A mixed protein surface poses a chemical problem: nonpolar patches need covering, while any charge buried along the way needs a partner to replace the water it loses. The site on this Citrobacter tail fiber assembly protein combined both, with prolines, isoleucines and charged residues spread across helices and loops.

Target sequence: DSTSAPADVVSVEKSVFEEFCVTPLDGKRRVAGDDGLPSWEEIPPPTAEEIKASAIAAAEQQKSQFLAEASEVTKGWQIDLLLGTISDEDKAKLIEWRTYIKELEGVDTSSAPKINWSEKPAV

The binder was an antibody Fv, with its heavy chain (HC) and light chain (LC) each numbered sequentially.

Starting design: VH: EVKLLESGGGLVQPGGSQKLSCAASGFTFSDYWMSWVRQAPGKGLEWIGEIYPDDKTPNYTPSLKDKFIISRDNAKNTLYLQMSKVRSEDTALYYCARNEPFYPDYWGQGTTLTVSS VL: DIVMTQAAFSNPVTLGTSASISCRSSKSVPMLEYGYPFYWYLQKPGQSPQLLIYQGKYPASGVPDRFSSSGSGTDFTLRISRVEAEDVGVYYCAQLDGTTLTFGGGTKLEIK

Structure prediction before any mutation:
């Protein structure tokens, strides 16, 4: 990392700096020590509540990403529909994607990570 | 103290049906996902499926979906496994397990189903 | 369909030395916020399985610190330092993928 560490605030030996700048040790995290030098602290194991909340948040993010993708895929067809220029083929695709969107909107993320995501239609 | 006690095993003829039960105590049953796992004699563990706390649609190992029905009765603190058209390969020790949060963290002692002619 | 592959037997070990048990998944296990949806279970002789490691790295309650798990992607390893006689049993890996939990075939720990 060529970004300036705040070493000009705290004097460090090169070997301490190099160790602290590498990938964190498994199960530990970087902290400031009592003397202002880098140190390591044991990361506590996650609780069941934290694991559950993390799964729900990840599912909500995934749902939002799928909906945004569907919005982008369908926006041209929606314009063509409004202008009355949509082909029969594209209208069928739009209907298929609207069904998919309604299925996504109905997903209960509180059941995460155990979610059966609907298959995306073909573009 | 968490306790899971499976019952309903025994001898069943091929083609028959059987319903296994798992009585739970020592925890708030209705807060937990529950699962069934089986182990054929001398073989490894095979996950059958699970059911949500709210008695929603269960999840199953896809190859076993048509053979098993998992259900629960939260008023009776009881998990069920209904099986149909049993065959000799269904002979196994059937474990009830509690999930915390999404994977088995406590297992019962199991109940043995033996399928023979 | 996910296949979790384990050797049926570990390399035999002397009491007090280290053992390793490997598990390979046919589908890469994703890294999540709190580790991997990957688990180790121990089934001692005549007993029900018990959870040993969750999220690919954390010991379950009451599990001694001589048990540890490492790995990523398709390859995970359970390490047991200072093997004791009570560690005898069959060790199963498992992966949660979507709604399905899949167990490996199990590895029996052998002591010389």
């Amino acid at each position: 990392d060529s970004t300036s560490a705040p070493a000009d605030v705290v004097s460090v030996e090169k070997s301490v700096f190099e160790e602290f700048c590498v990938t964190p040790l498994d199960g530990k995290r970087r902290v400031a020590g009592d003397d202002g030098l880098p140190s390591w602290e044991e990361i506590p194991p996650p609780t069941a509540e934290e694991i559950k909340a993390s799964a729900i948040a990840a599912a909500e993010q995934q749902k939002s990403q799928f909906l945004a993708e569907a919005s982008e895929v369908t926006k041209g067809w929606q314009i063509d529909l409004l202008l009355g220029t949509i082909s029969d083929e594209d209208k069928a695709k739009l209907i298929e994607w609207r069904t998919y969107i309604k299925e996504l909107e109905g997903v209960d993320t509180s059941s995460a990570p155990k979610i059966n995501w609907s298959e995306k239609p073909a573009v | 103290e968490v306790k899971l006690l499976e019952s309903g095993g025994g001898l069943v003829q091929p083609g028959g049906s059987q319903k296994l039960s798992c009585a739970a105590s020592g925890f708030t049953f209705s807060d937990y996902w529950m699962s069934w796992v089986r182990q054929a004699p001398g073989k490894g563990l095979e996950w059958i499926g699970e059911i949500y706390p709210d008695d929603k649609t269960p999840n199953y190992t896809p190859s076993l979906k048509d053979k098993f029905i998992i259900s629960r009765d939260n008023a009776k603190n009881t998990l069920y496994l209904q099986m149909s058209k049993v065959r000799s390969e269904d002979t196994a020790l059937y474990y009830c397990a509690r999930n915390e949060p999404f994977y088995p963290d406590y297992w019962g002692q199991g109940t043995t189903l033996t399928v023979s002619s | 369909d996910i296949v979790m592959t384990q050797a049926a037997f570990s390399n035999p070990v002397t009491l007090g030395t280290s053992a390793s048990i490997s598990c390979r998944s046919s589908k890469s296990v994703p890294m999540l916020e709190y580790g991997y949806p990957f688990y180790w279970y121990l089934q001692k002789p005549g007993q029900s399985p018990q959870l040993l490691i969750y999220q690919g790295k954390y010991p379950a309650s009451g599990v001694p610190d001589r048990f540890s798990s490492s790995g990523s992607g398709t390859d995970f390893t359970l390490r047991i330092s200072r093997v004791e006689a009570e560690d005898v049993g069959v060790y199963y890996c498992a992966q949660l993928d979507g709604t399905t939990l899949t167990f490996g075939g199990g590895t029996k720990l052998e002591i010389k």

All structures and binding changes here were predicted by computation, and none was measured. The starting design had no reliable modelled position on the target.

## Trial 1: LC 58

LC Y58M was predicted to diminish binding. It replaced an aromatic ring in CDR-L2 with a flexible chain, but neither design docked convincingly, so contacts could not explain the loss.

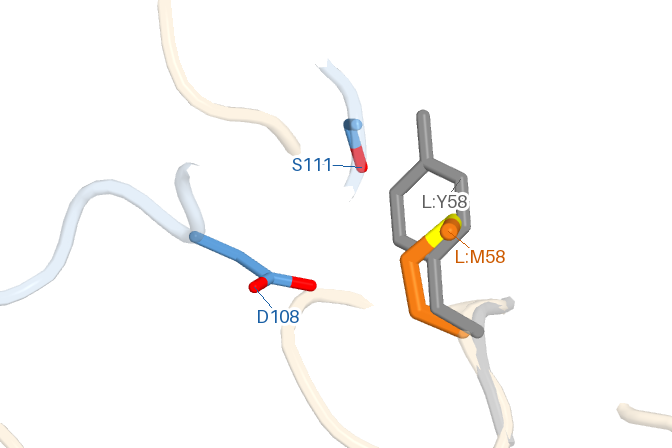
LC Y58M with target D108 and S111, the old binder overlaid on the new pose (old side chain gray, new orange, target residues blue). Each close-up shows one of several predicted models, with close polar atoms joined by dashes; some don't hold up in repeat predictions, and the text doesn't count them.

## Trial 2: HC 103 and LC 34

HC Y103I + LC Y34D left predicted binding about the same. With these CDR-H3 and CDR-L1 tyrosines replaced, the antibody still had no dependable pose.

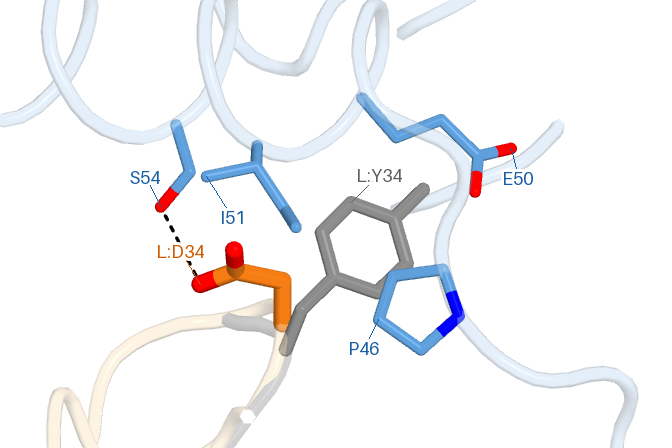
LC Y34D with target P46, E50, I51 and S54, the old binder overlaid on the new pose.

## Trial 3: HC 100 and 102

HC E100W + HC F102Y was predicted to boost binding and became the running best. CDR-H3 now had a defined footing: HC W100 lay against target A48, while HC Y102 touched target I51 and P113 and made a backbone hydrogen bond with target K114.

Trading a carboxylate for an indole plausibly suited a helix bearing acidic residues, though neither mutation was tested alone.

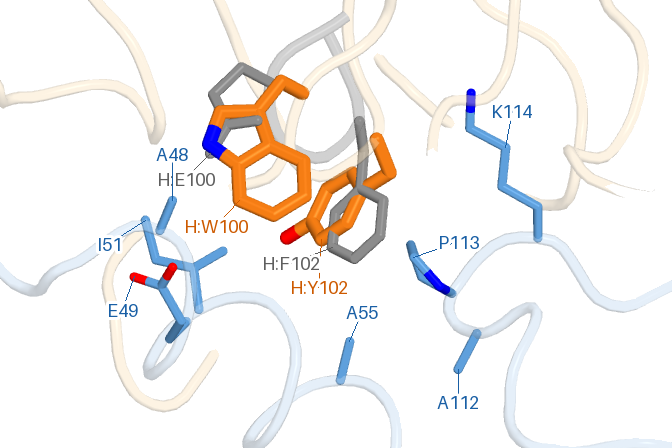
HC E100W + HC F102Y with target residues including A48, I51, P113 and K114.

## Trial 4: LC 33

LC E33G made little difference to predicted binding. The CDR-L1 glutamate had rested against target S54 and hydrogen-bonded to it, whereas glycine only grazed it. HC Y102 gained contact with target K114, but HC W33 left target S111 and HC K56 lost its salt bridge to target D108. The hydrogen bond seemed dispensable.

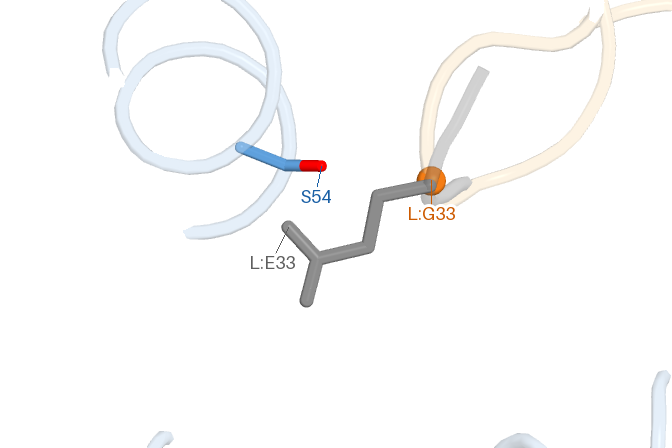
LC E33G with target S54, the old binder overlaid on the new pose.

## Trial 5: HC 100 and LC 58

HC W100H + LC Y58I gave a far poorer predicted binder. The tryptophan had covered target A48, the tyrosine had lain against target P45 and P46, and without them the pose became unreliable. Either loss of a broad ring could have been responsible.

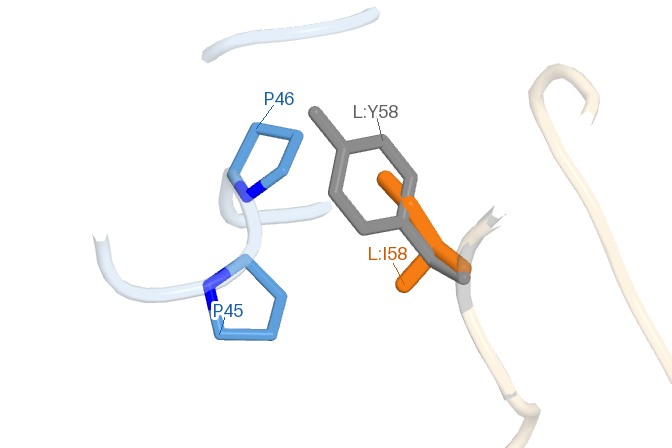
LC Y58I with target P45 and P46, the variant overlaid on the earlier pose.

## Trial 6: LC 58

On its own, LC Y58Q was predicted to diminish binding sharply. The model could no longer place the antibody with confidence. Aromatic faces stack well against proline rings, so target P45 and P46 probably needed a flat partner that methionine, isoleucine and glutamine could not supply.

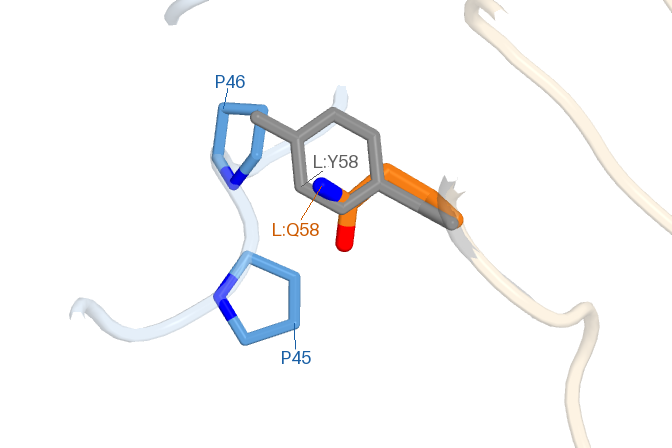
LC Y58Q with target P45 and P46, the variant overlaid on the earlier pose.

## Trial 7: LC 33

LC E33D made a poorer predicted binder. The shorter acid kept the hydrogen bond to target S54 but no longer nestled against it, and HC Y102 gained contact with target K114. Since glycine had been tolerated here, the contacts did not explain this result.

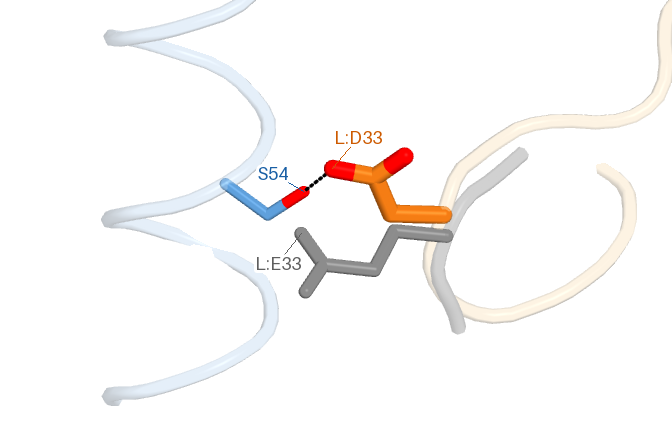
LC E33D with target S54.

## Trial 8: HC 59 and 102

HC N59Q + HC Y102F was predicted to diminish binding. In CDR-H2, asparagine had brushed target K114 and N116, while glutamine brushed only N116. Phenylalanine kept the tyrosine's contacts and added target A55, but the salt bridge from HC K56 to target D108 disappeared. That loss may have mattered, although Trial 4 had tolerated it.

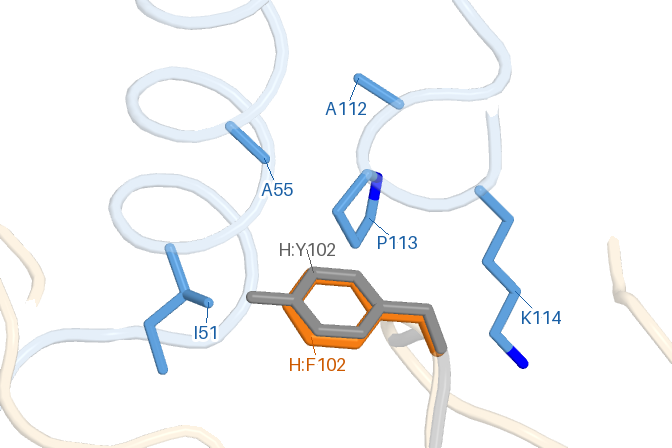
HC Y102F with target I51, A55, A112, P113 and K114.

## Trial 9: HC 33 and LC 98

A better predicted binder came from HC W33D + LC G98S, the new running best. In CDR-H1, tryptophan's contact with target S111 gave way to an aspartate salt bridge with target K114. The CDR-L3 serine extended glycine's light touch on target P113 and K114 to I115 and N116.

HC Y52 also reached target K114 and HC P101 reached target K52, while the HC K56 salt bridge and LC E33's close fit against target S54 were lost. Pairing the lysine's charge was a plausible benefit, but the mutations were not separated.

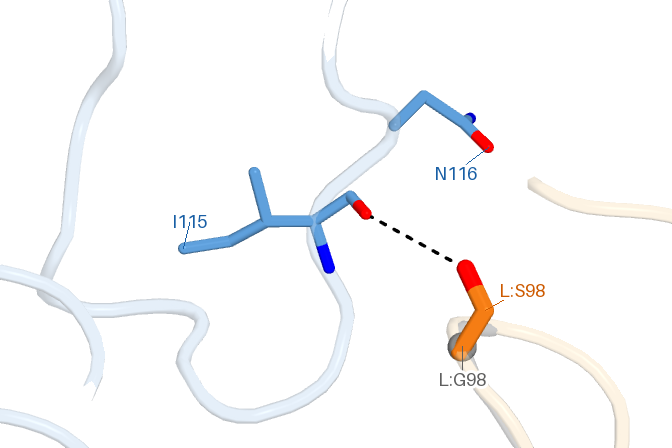
LC G98S with target I115 and N116.

## Trial 10: HC 102 and LC 54

With HC Y102K + LC Y54L, the design was a much poorer predicted binder and lost its defined pose. Both tyrosines had touched target I51, and LC Y54, a framework residue, had hydrogen-bonded to the backbone of target P46. Stripping rings from I51 may have hurt, as may adding a positive charge near target K52 and K114.

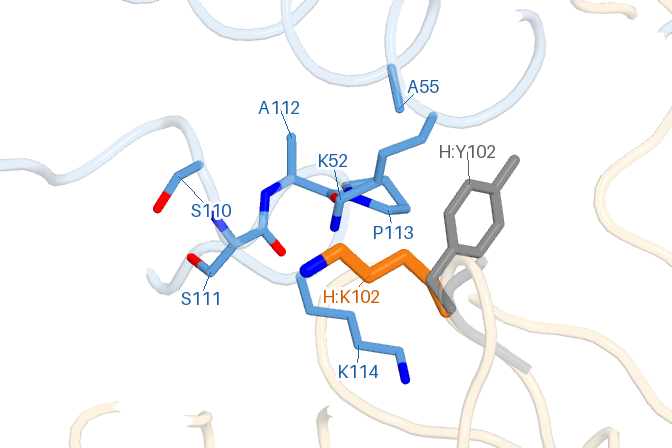
HC Y102K with target residues including K52, P113 and K114, the variant overlaid on the earlier pose.

## Trial 11: LC 37

LC P37L was predicted to boost binding and was carried forward. The CDR-L1 proline had made no lasting target contact, whereas leucine reached target P113. LC L32 also met target A55, HC Y102 met target K52, and HC K56 regained its salt bridge, although HC Y52 left target K114. The longer nonpolar side chain probably filled a gap and helped its neighbors settle.

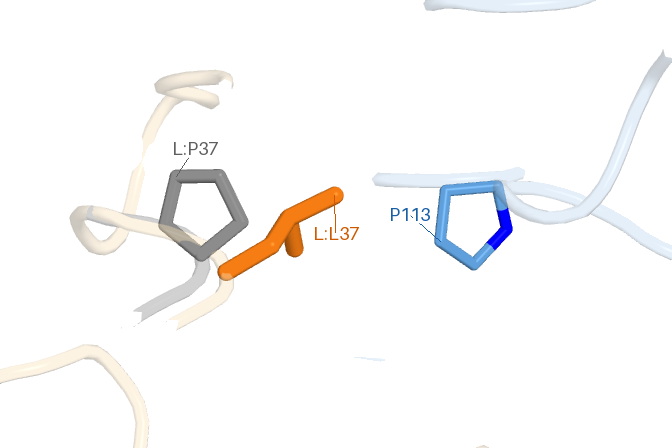
LC P37L with target P113.

## Trial 12: LC 34 and 98

LC Y34N + LC S98E yielded a poorer predicted binder. The tyrosine had spanned target P46, E50, I51 and S54; asparagine kept P46 and I51 and hydrogen-bonded to S54, but lost E50. Serine's hydrogen bond to target N116, present in the running best, gave way to glancing contacts from glutamate.

LC T99 took over bonding to N116, and HC Y52 returned to target K114. These gains apparently failed to offset the smaller footprint, the added charge, or both.

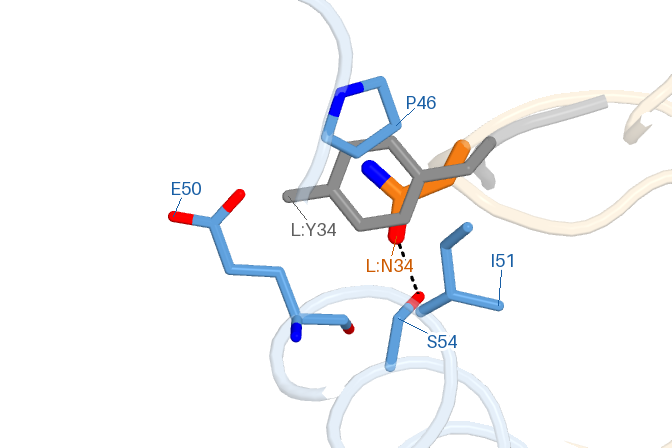
LC Y34N with target P46, E50, I51 and S54.

## Trial 13: LC 54

Predicted binding was essentially unchanged by LC Y54F. Either ring lay against target I51, and HC Y52 gained contact with target K114. The tyrosine's earlier hydrogen bond was already absent from the running best, so its hydroxyl appeared unnecessary.

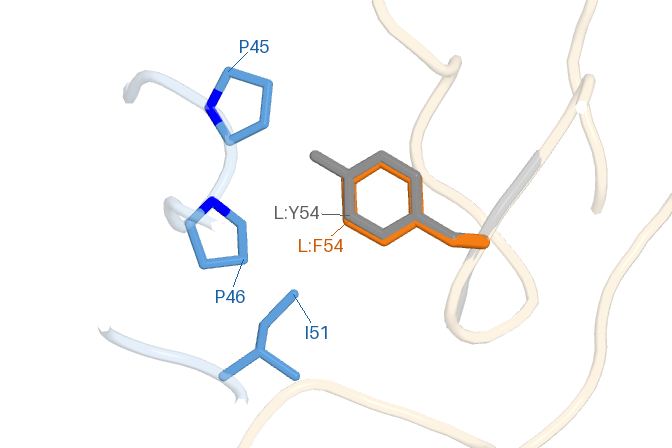
LC Y54F with target P45, P46 and I51.

## Trial 14: HC 102 and LC 33

HC Y102N + LC E33L was predicted to diminish binding. Asparagine kept the target P113 contact and the backbone hydrogen bond with target K114, but lost target I51 and K52. Leucine exchanged the hydrogen bond to target S54 for simple contact, and HC W100 lost touch with target E49. Reduced coverage of the helix was a plausible cause, though neither mutation was isolated.

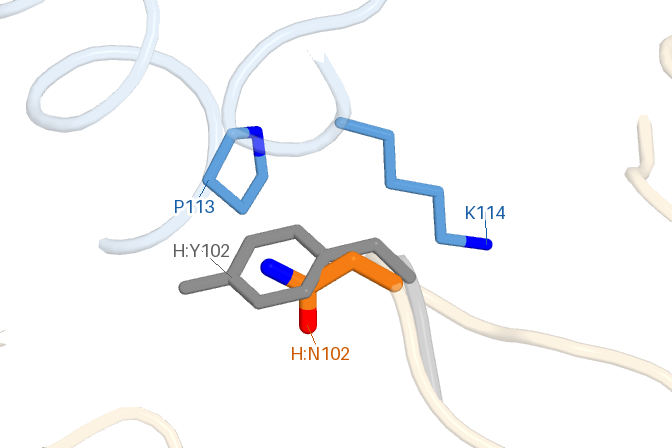
HC Y102N with target P113 and K114, the old binder overlaid on the new pose.

## What the predictions favored

The best design came from Trial 11 and carried HC W33D + HC E100W + HC F102Y with LC P37L + LC G98S. It was a far better predicted binder than the start, with an interface modelled at moderate confidence.

Final design: VH: EVKLLESGGGLVQPGGSQKLSCAASGFTFSDYDMSWVRQAPGKGLEWIGEIYPDDKTPNYTPSLKDKFIISRDNAKNTLYLQMSKVRSEDTALYYCARNWPYYPDYWGQGTTLTVSS VL: DIVMTQAAFSNPVTLGTSASISCRSSKSVPMLEYGYLFYWYLQKPGQSPQLLIYQGKYPASGVPDRFSSSGSGTDFTLRISRVEAEDVGVYYCAQLDSTTLTFGGGTKLEIK

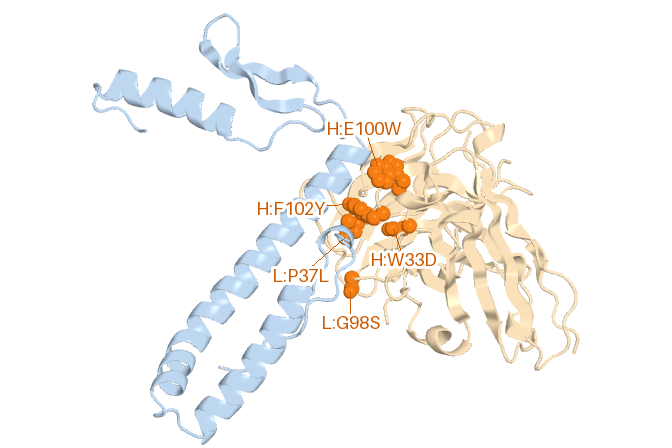
The final complex, with the target pale blue, the binder pale orange and side chains differing from the start as orange spheres.

The predictions favored broad rings over the target's nonpolar patches: LC Y58 against P45 and P46, HC W100 against A48, and HC Y102, LC Y34 and either tyrosine or phenylalanine at LC 54 around I51. Leucine at LC 37 suited target P113. The clearest evidence, from single mutations, was for LC Y58 and LC L37.

Around these patches, the favored design matched charges. HC D33 and HC E50 paired with target K114, HC K56 with target D108, and LC K57 with target D26, while the small LC S98 hydrogen-bonded to target N116. HC D54 remained close to the like charge of target D108, an untested possible weakness.

The predictions argued against aspartate at LC 33 and, less directly, lysine at HC 102 or glutamate at LC 98. Above all, they disfavored replacing the interface's aromatic rings with smaller or more flexible side chains.